# Designing a minibinder against an AbiEii/AbiGii family nucleotidyl transferase

The site posed a problem of mixed chemistry. Methionines, leucines and prolines offered greasy surface, but they lay among loops with exposed backbone groups and a few charged side chains. A binder had to cover the nonpolar parts without stranding polar groups that would otherwise bond to water.

The target was a nucleotidyl transferase of the AbiEii/AbiGii toxin family from a Gammaproteobacteria bacterium, possibly one domain of the protein, and the starting design was an 83-residue minibinder. All structures and binding outcomes here were computed, and none came from an experiment.

Target sequence: MFYLELFKQLERHNVRYLLVGGLAMNLHGVPRMTMDIDIILLLDDKNLDSFIETAKAMKLTPAIPVALEDILDAGKRKQWIDEKNLIAFPLRSEDGGAPALDVVLSHNLDMDTALKNASKKKLGDTTVLVASIDDMIKLKQLAGRKQDLSDIEQLQRIKP

Starting design: MARRYRFEDLSPDDQEQYRHFPMDGQPPLSADEVVLERPTRSQLETTKLAVEDVLADPDISDPEIRRKFRMLLRIVERQLRRL

Here is the predicted structure of the unmutated complex.
């Protein structure tokens, strides 16, 4: 299954990431129909290189007219966010049948702290690194959409 | 591919899905229009796997949470049969 292989490859390449979005909601106990996989990456060069290797092994390419390696360029990332309102860097498989992978670029987490607080969750026969419930709430407060307010209430109810 | 529909034109199964489990990241358009993107087999299998793992977890015992996950599982399995 494509997503199990993706998470196995992220682990194999030692990519430092957090799962967020609908799949993360499910794994915390808030049911969602999952359409896309959303991750946040630590944006240092070594980690981005490891992510690029993972994307190549999975035959993922950008769904926008840029090179995969452009994610390494901090100036291009800033331009995408500021000038094109690109909240996430979208990737698609070559066959078009696999779901989208979005690398969230615009967020308010301190990634060093967020990675330390991450939850390890089971997904089938693999383990995924999931943003903590508190960090999920923080991300949704930033977005502020009507659905995000409902998600915050549900996340608060399930906190230990 | 995402398509725009009137809510009342959706099948009863699609209405149930949209009412209880709106698509992640989709804003509502209006009371009369919804955007429906049909999940791929891979998306449905991933959702099913996550739901099954949650339902198998003895620490998730709240009956209302479990009921909602069972409803989601039923919807996902139905859509898989339609593929």
């Amino acid at each position: 299954m494509f997503y199990l292989e993706l998470f196995k490859q992220l682990e194999r390449h030692n990519v430092r990431y957090l799962l967020v979005g609908g799949l993360a909601m499910n794994l915390h106990g808030v049911p969602r129909m999952t359409m896309d996989i959303d991750i946040i990456l630590l944006l240092d060069d070594k980690n981005l290189d490891s992510f690029i290797e993972t994307a190549k092994a999975m035959k993922l390419t950008p769904a926008i007219p840029v090179a995969l390696e452009d994610i390494l360029d901090a100036g291009k990332r800033k331009q995408w966010i500021d000038e094109k309102n690109l909240i996430a860097f979208p990737l698609r498989s070559e066959d078009g049948g696999a779901p989208a992978l979005d690398v969230v670029l615009s967020h308010n987490l301190d990634m060093d702290t967020a990675l330390k607080n991450a939850s390890k969750k089971k997904l089938g026969d693999t383990t995924v690194l999931v943003a903590s419930i508190d960090d999920m709430i923080k991300l949704k407060q930033l977005a502020g959409r009507k659905q995000d307010l409902s998600d915050i209430e549900q996340l608060q109810r399930i906190k230990p | 591919m995402a398509r725009r529909y009137r809510f009342e034109d959706l099948s009863p199964d699609d209405q149930e899905q949209y009412r209880h489990f709106p698509m992640d990241g989709q804003p509502p358009l209006s009371a009369d229009e919804v955007v429906l993107e049909r999940p791929t087999r891979s998306q449905l299998e991933t959702t099913k796997l996550a739901v099954e793992d949650v339902l198998a977890d003895p620490d998730i015992s709240d009956p209302e949470i479990r009921r909602k996950f069972r409803m989601l599982l039923r919807i996902v399995e139905r859509q898989l049969r339609r593929l």

In the starting model, the binder's second helix ran across the site, reaching the target's N-terminus, its loop around M33 and its K122–G124 segment. The third helix lay against target N26 and G29–M33, while the first helix and nearby loops added contacts with target P31, M33 and M35. Each step made one or two substitutions in the best design so far and was compared with that design.

## 1. F21N

F21N gave a poorer predicted binder and was not kept. The binder's F21, in the loop after the first helix, had rested on target P31, whereas asparagine found no stable partner. Binder Q17 also lost contact with target M33. Aromatic rings stack well against proline, and a small polar amide probably could not replace that surface.

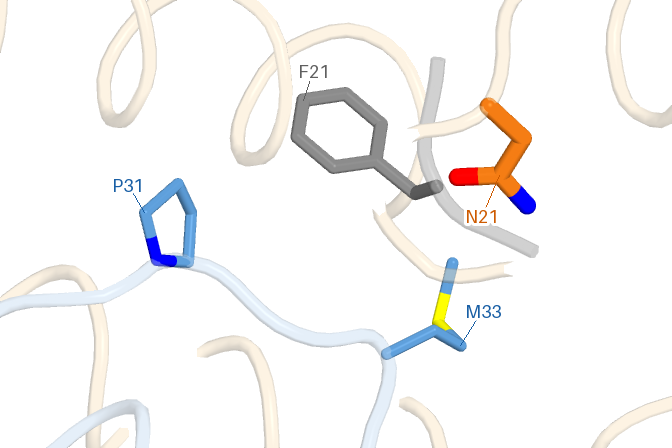
F21N near target P31 and M33, with the old side chain in gray, the new one in orange and target residues in blue. These views use one predicted model apiece and draw its polar contacts as dashes; a bond that most other predictions lack is treated as absent in the text.

## 2. M23R and T46N

With M23R and T46N, predicted affinity was lower, and both were dropped. Arginine at binder loop position 23 still lay against target M35, as methionine had. In the second helix, T46 had touched target Y3 and L23, but asparagine kept only Y3. The salt bridge from binder D53 to target K122 also disappeared. Either a new charge beside methionine or thinner packing at position 46 could have been responsible.

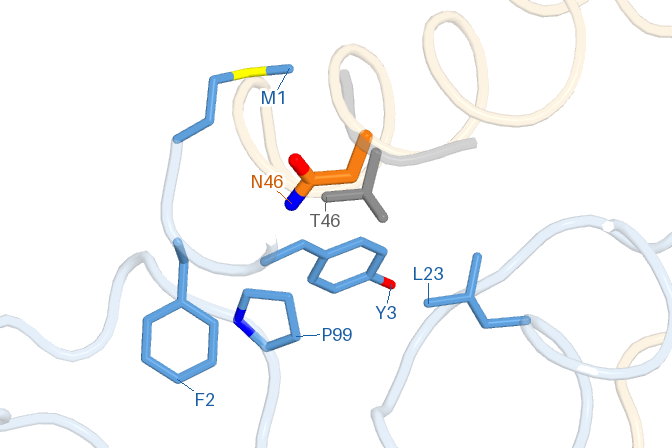
T46N with target M1, F2, Y3, L23 and P99.

## 3. Q17L and F69S

Q17L with F69S was inferior by the score and was set aside. Leucine in the first helix preserved the glutamine's contact with target M33. In the third helix, F69 had covered target N26, G29, V30 and P31, while serine only grazed P31. Binder A50 and I65 picked up target N26 and G29, respectively, and the salt bridge to target K122 was lost. Removing the broad ring seemed the likelier cause, although it was not tested alone.

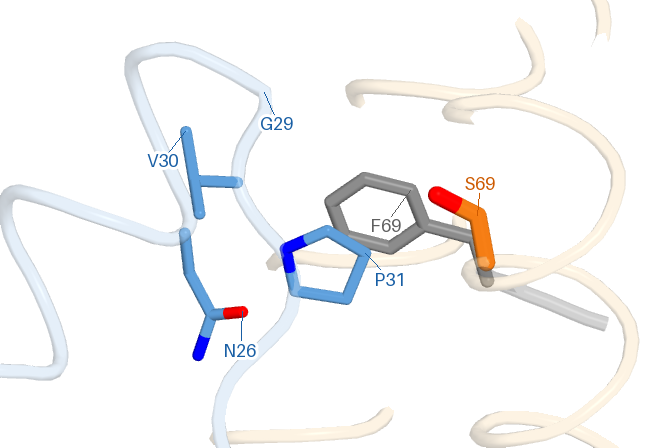
F69S with target N26, G29, V30 and P31.

## 4. D24A and V34L

D24A and V34L together were predicted to improve binding, and this variant became the best design so far. The binder's loop residue D24 had hydrogen-bonded to the backbone of target G22, whereas alanine just brushed target M35. Position 34, in a binder strand, had no lasting target contact as valine or leucine. Binder M23 gained target M33, while binder P39 lost target M35 and binder L49 lost target L123.

Burying a carboxylate can cost more than one hydrogen bond repays, which might explain the gain. An effect of leucine on the binder's own fold was also possible.

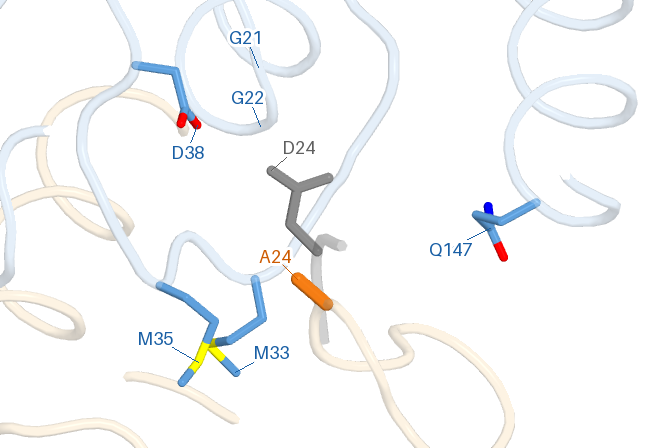
D24A with target G21, G22, M33, M35, D38 and Q147.

## 5. D53M

D53M was predicted to impair binding, so aspartate stayed. From the second helix, D53 had formed a salt bridge with target K122 and a hydrogen bond to the backbone of target G124. Methionine still leaned on K122 but made neither bond, and binder L72 lost target M33. A long nonpolar side chain was probably a poor match for the exposed backbone there.

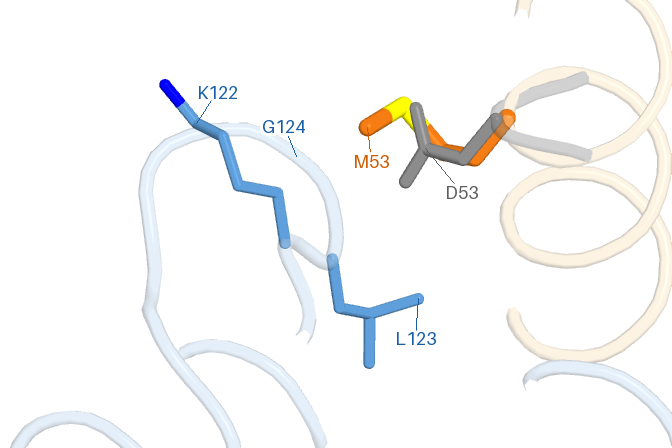
D53M with target K122, L123 and G124.

## 6. P39F and A50L

P39F with A50L made a far poorer predicted binder and was rejected. Binder P39, in the loop before the second helix, had sat against target M33. A50, within that helix, had lightly touched target L23, N26, L27 and L123. The variant could not be placed reliably, so its contacts were unknown. Leucine may have overfilled a tight space, or losing proline may have loosened the loop.

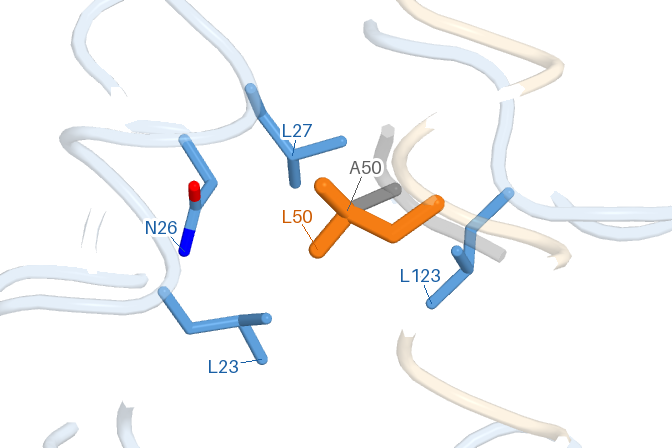
A50L with target L23, N26, L27 and L123.

## 7. E37L and A50I

Predicted affinity was much lower with E37L and A50I, and neither was retained. The binder's strand residue E37 had made only marginal contact with target M35, and again no dependable binding pose emerged. This step and the previous one both enlarged binder A50, suggesting that its hydrophobic surroundings had little spare room. Each included a second substitution, so this remained an inference.

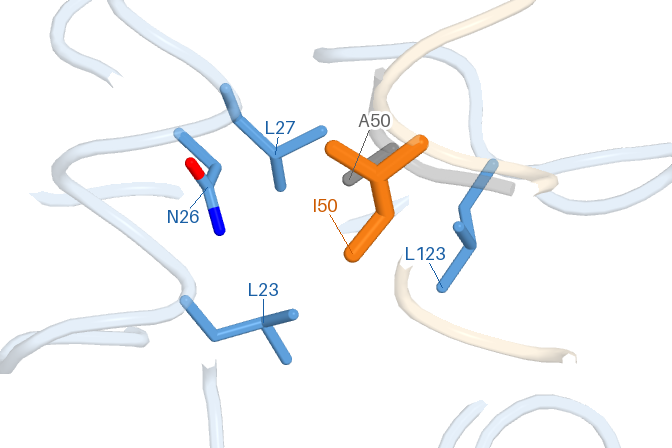
A50I with target L23, N26, L27 and L123.

## 8. F21M

F21M was far inferior by the score and was discarded. The binder's phenylalanine had lain on target P31, but with methionine the position of the whole binder became uncertain. Taken with F21N, this suggested that the flat, rigid ring mattered beyond hydrophobicity. The contacts did not explain why methionine fared worse than asparagine had.

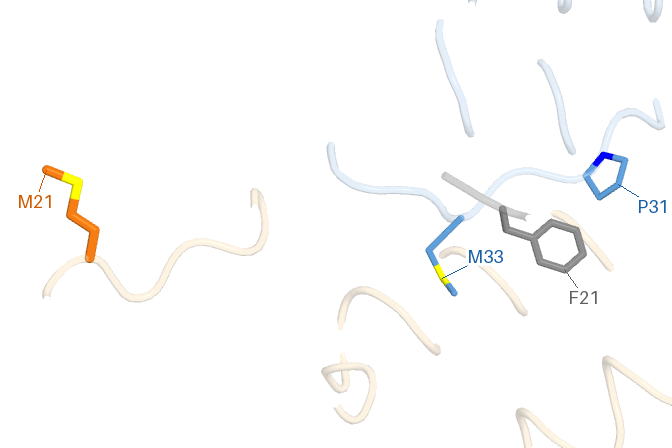
F21M near target P31 and M33, with the variant laid onto the earlier design's pose.

## 9. P22E and Q43F

The pair P22E and Q43F was predicted to impair binding and was not adopted. Binder loop residue P22 had skimmed target Q147, and glutamate added only faint contacts with target R32 and M33. In the second helix, Q43 had touched target T34 and M35 and hydrogen-bonded to the M35 backbone. Phenylalanine spread further, to target Y3, D36 and I37, but could not make that bond.

Binder T47 also lost its hydrogen bond to the target T34 backbone, and binder E37 came close to the like-charged target D36. The extra packing may not have covered these polar costs.

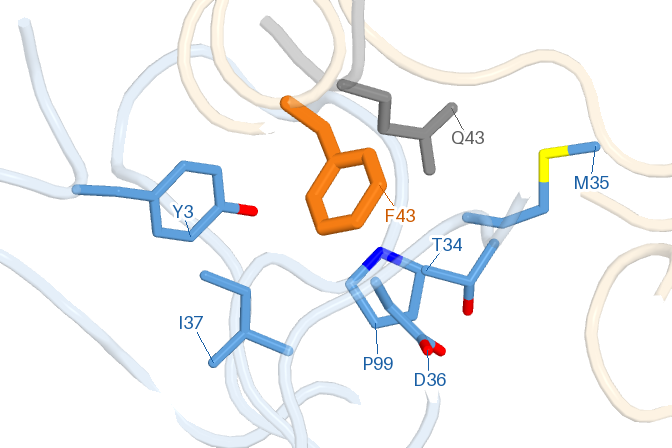
Q43F with target Y3, T34, M35, D36, I37 and P99.

## 10. Q17N and L44Y

Q17N and L44Y produced a much poorer predicted binder, and both were left behind. Binder Q17 and L44, in the first and second helices, had both pressed against target M33, which their replacements hardly reached. Binder P39 lost M33 too, and binder T47 lost its bond to the target T34 backbone. The shorter amide and bulkier ring may together have disrupted the cluster around this methionine.

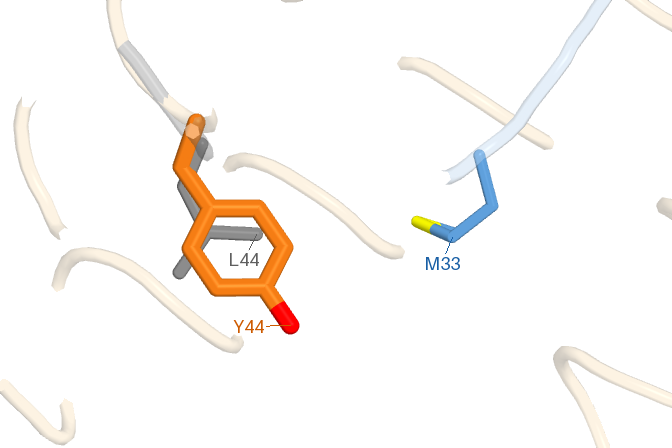
L44Y beside target M33.

## 11. L44E

L44E alone was predicted to impair binding severely, so leucine remained. Glutamate held no consistent target contact, and the binder shifted. Binder Q17 and P39 lost target M33, and binder S42 lost target P99, despite new contacts elsewhere with target M35, L123 and L27. A carboxylate is ill suited to a methionine surface, and both results at position 44 were consistent with a need for a nonpolar side chain of about leucine's size.

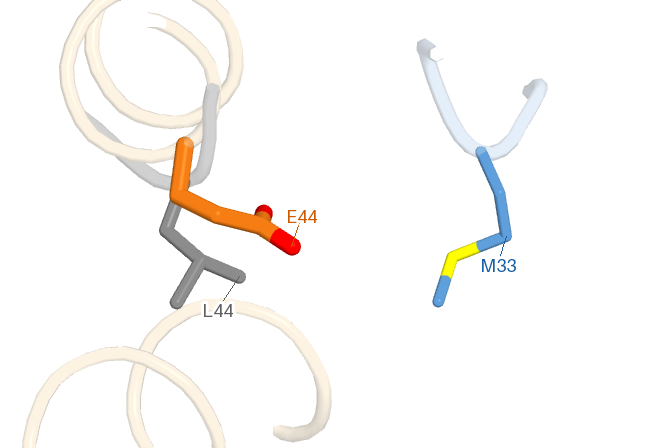
L44E beside target M33.

## 12. L49Y and F69P

L49Y combined with F69P was far inferior by the score and went no further. Binder L49, in the second helix, had nestled against target M1 and L4, and binder F69 had covered target N26 and G29–P31. The variant yielded no trustworthy pose. Proline removed the ring and could have distorted the third helix, while tyrosine may have crowded the target's N-terminus. Their effects could not be separated.

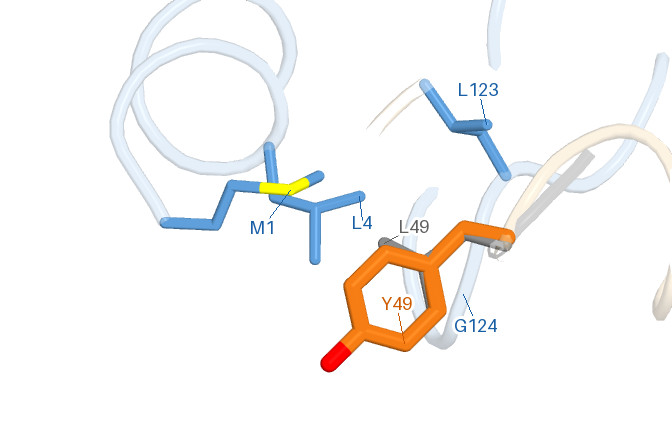
L49Y with target M1, L4, L123 and G124.

## 13. D53S

Predicted affinity was higher with D53S, which was carried forward into the best design so far. Serine gave up the salt bridge to target K122 but kept the hydrogen bond to the target G124 backbone. Binder L49, A50 and V54 gained contacts with target L123, N26 and L27, respectively, although binder L72 lost target M33.

The salt bridge was therefore dispensable in the model. Unlike methionine, the small hydroxyl side chain could satisfy the backbone, and it probably let the helix settle closer.

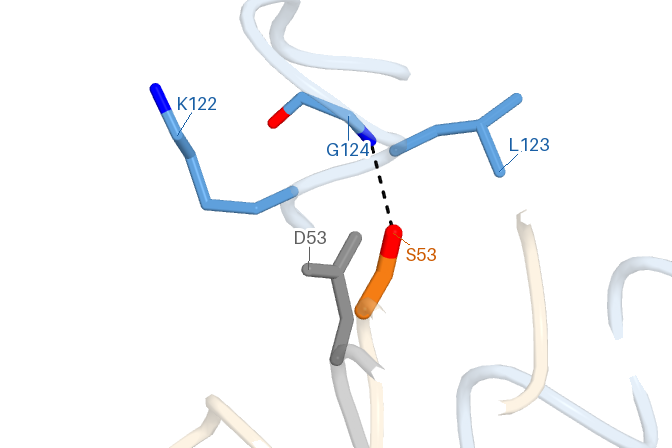
D53S with target K122, L123 and G124.

## 14. T47Y

T47Y gave a poorer predicted binder and was not kept. Binder T47, in the second helix, had touched target M33 and hydrogen-bonded to the target T34 backbone. Tyrosine lay against target R32 and M33 and bonded to target N26 and the R32 backbone.

The binder shifted, gaining a salt bridge from D57 to target K121 and a contact from K68 to target P31. However, binder F21, M23 and P39 lost target P31, M35 and M33, respectively. In this background, accommodating the ring apparently cost more than its new bonds returned.

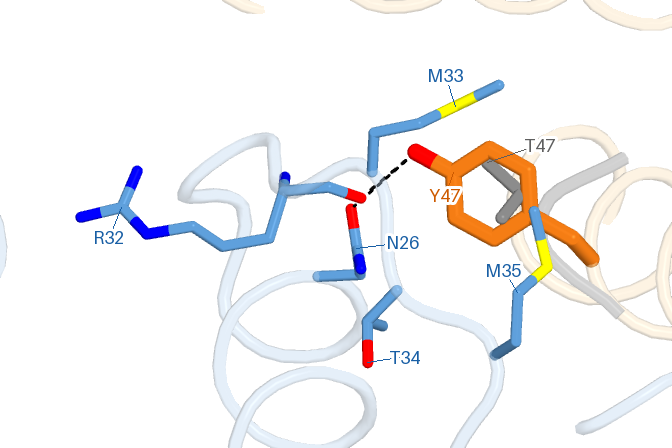
T47Y with target N26, R32, M33, T34 and M35.

## 15. L29D and T46N

L29D with T46N left predicted affinity about the same, and the best design so far stood. Binder loop position 29 had no steady partner before or after. Binder T46 had touched target Y3 and T34 and made a backbone hydrogen bond with Y3. Asparagine bonded to the backbone of target F2 and Y3 and lay against Y3 and P99, and binder T40 gained a bond to the target G97 backbone. These gains may have been offset as binder P39 and L44 lost target M33 and binder S42 lost target P99.

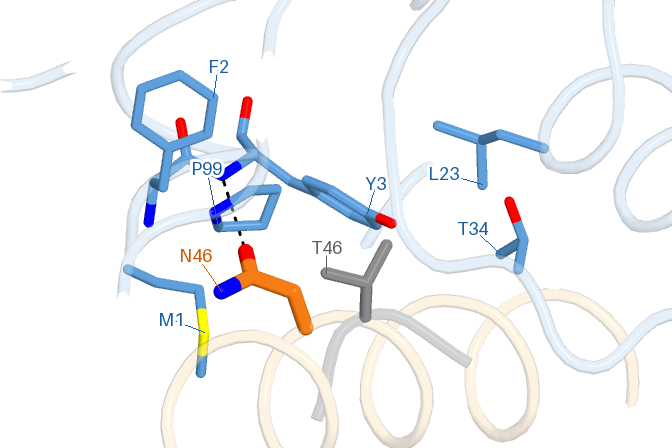
T46N with target M1, F2, Y3, L23, T34 and P99.

## 16. H20F

H20F made no appreciable difference to predicted binding and was not taken up. Neither histidine nor phenylalanine at this position in the binder's first helix engaged the target steadily, so the added hydrophobicity presumably had nothing to act on.

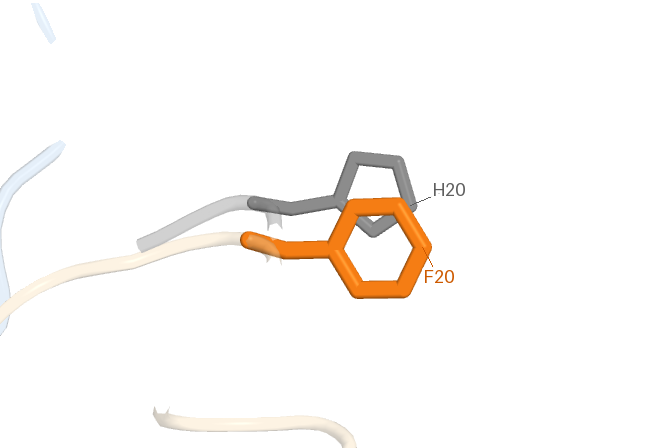
H20F, with no target residue close enough to be drawn.

## 17. P28G

P28G was inferior by the score, and proline was retained. Neither residue at this binder loop position had a stable target contact, though binder Q17 lost target M33. The contacts explained little, but glycine may have loosened a loop that helped position the first helix.

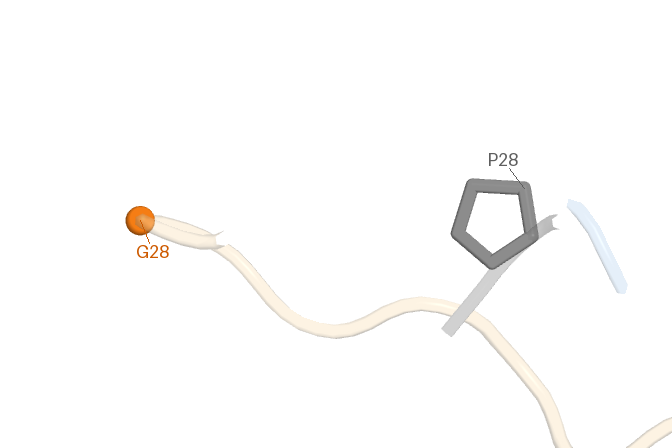
P28G, with the old binder laid onto the new pose and no target residue close enough to be drawn.

## 18. T46N and T47Y

T46N together with T47Y gave a better predicted binder, and both were kept. Binder N46 bonded to the backbone of target F2 and Y3 and lay against M1–Y3 and P99, where threonine had touched Y3 and T34. Binder Y47 exchanged threonine's bond to the target T34 backbone for bonds to target N26 and the R32 backbone, and covered N26 and M33–M35.

Binder T40 gained a bond to the target G97 backbone, and binder D57 a salt bridge with target K121. Binder M23, P39 and S42 lost target M35, M33 and P99, respectively, but F21 stayed on target P31.

Tyrosine alone had lowered predicted affinity, and asparagine had brought no gain with its earlier partners. The two appeared to cooperate, perhaps because asparagine anchored the helix in a position that suited the ring.

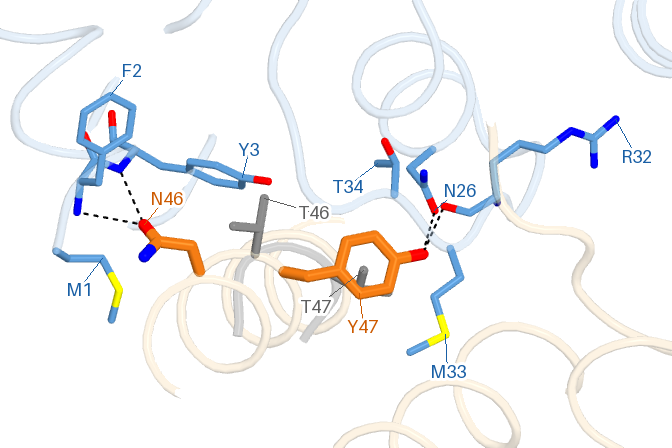
T46N and T47Y with target M1, F2, Y3, N26, R32, M33 and T34.

## The resulting design

The best design overall came from step 18 and carried D24A, V34L, T46N, T47Y and D53S. It was far superior to the start by the score, and its interface was predicted with confidence.

Final design: MARRYRFEDLSPDDQEQYRHFPMAGQPPLSADELVLERPTRSQLENYKLAVESVLADPDISDPEIRRKFRMLLRIVERQLRRL

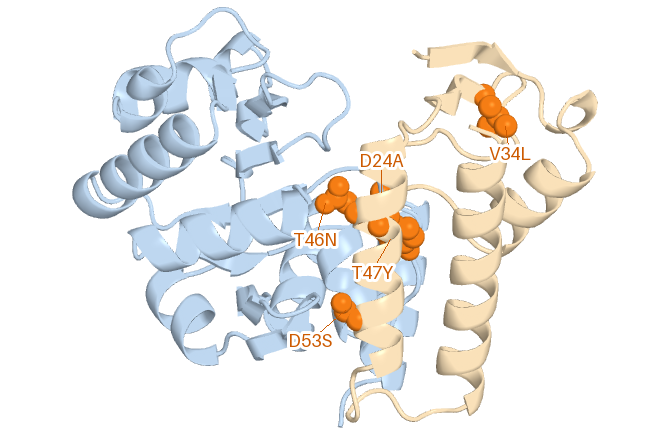
The whole final complex, with the target in pale blue, the binder in pale orange and side chains that differ from the start as orange spheres.

## What the target wanted from a binder

The predictions favored a second helix that met the target's exposed backbone with neutral polar groups. Binder N46 bonded to target F2 and Y3, Y47 to target R32 and the N26 residue nearby, and S53 to target G124. N46 and Y47 were favored as a pair. Binder T40 and D57 added polar contacts with target G97 and K121 at the edges.

Around these bonds, the models favored well-fitted nonpolar side chains: an aromatic ring at binder position 21 against target P31, and leucine at 44 beside the target's M33–M35 loop. With less certainty, because they were changed only in pairs, the results supported phenylalanine at 69, leucine at 49, alanine at 50 and alanine in place of aspartate at 24.

The predictions argued against charge at binder position 44, a long nonpolar side chain at 53, glycine at 28 and, more tentatively, bulk at 50 or loss of the glutamine at 43. Extra contacts tended to help only when the existing packing around target P31 and M33 was largely preserved.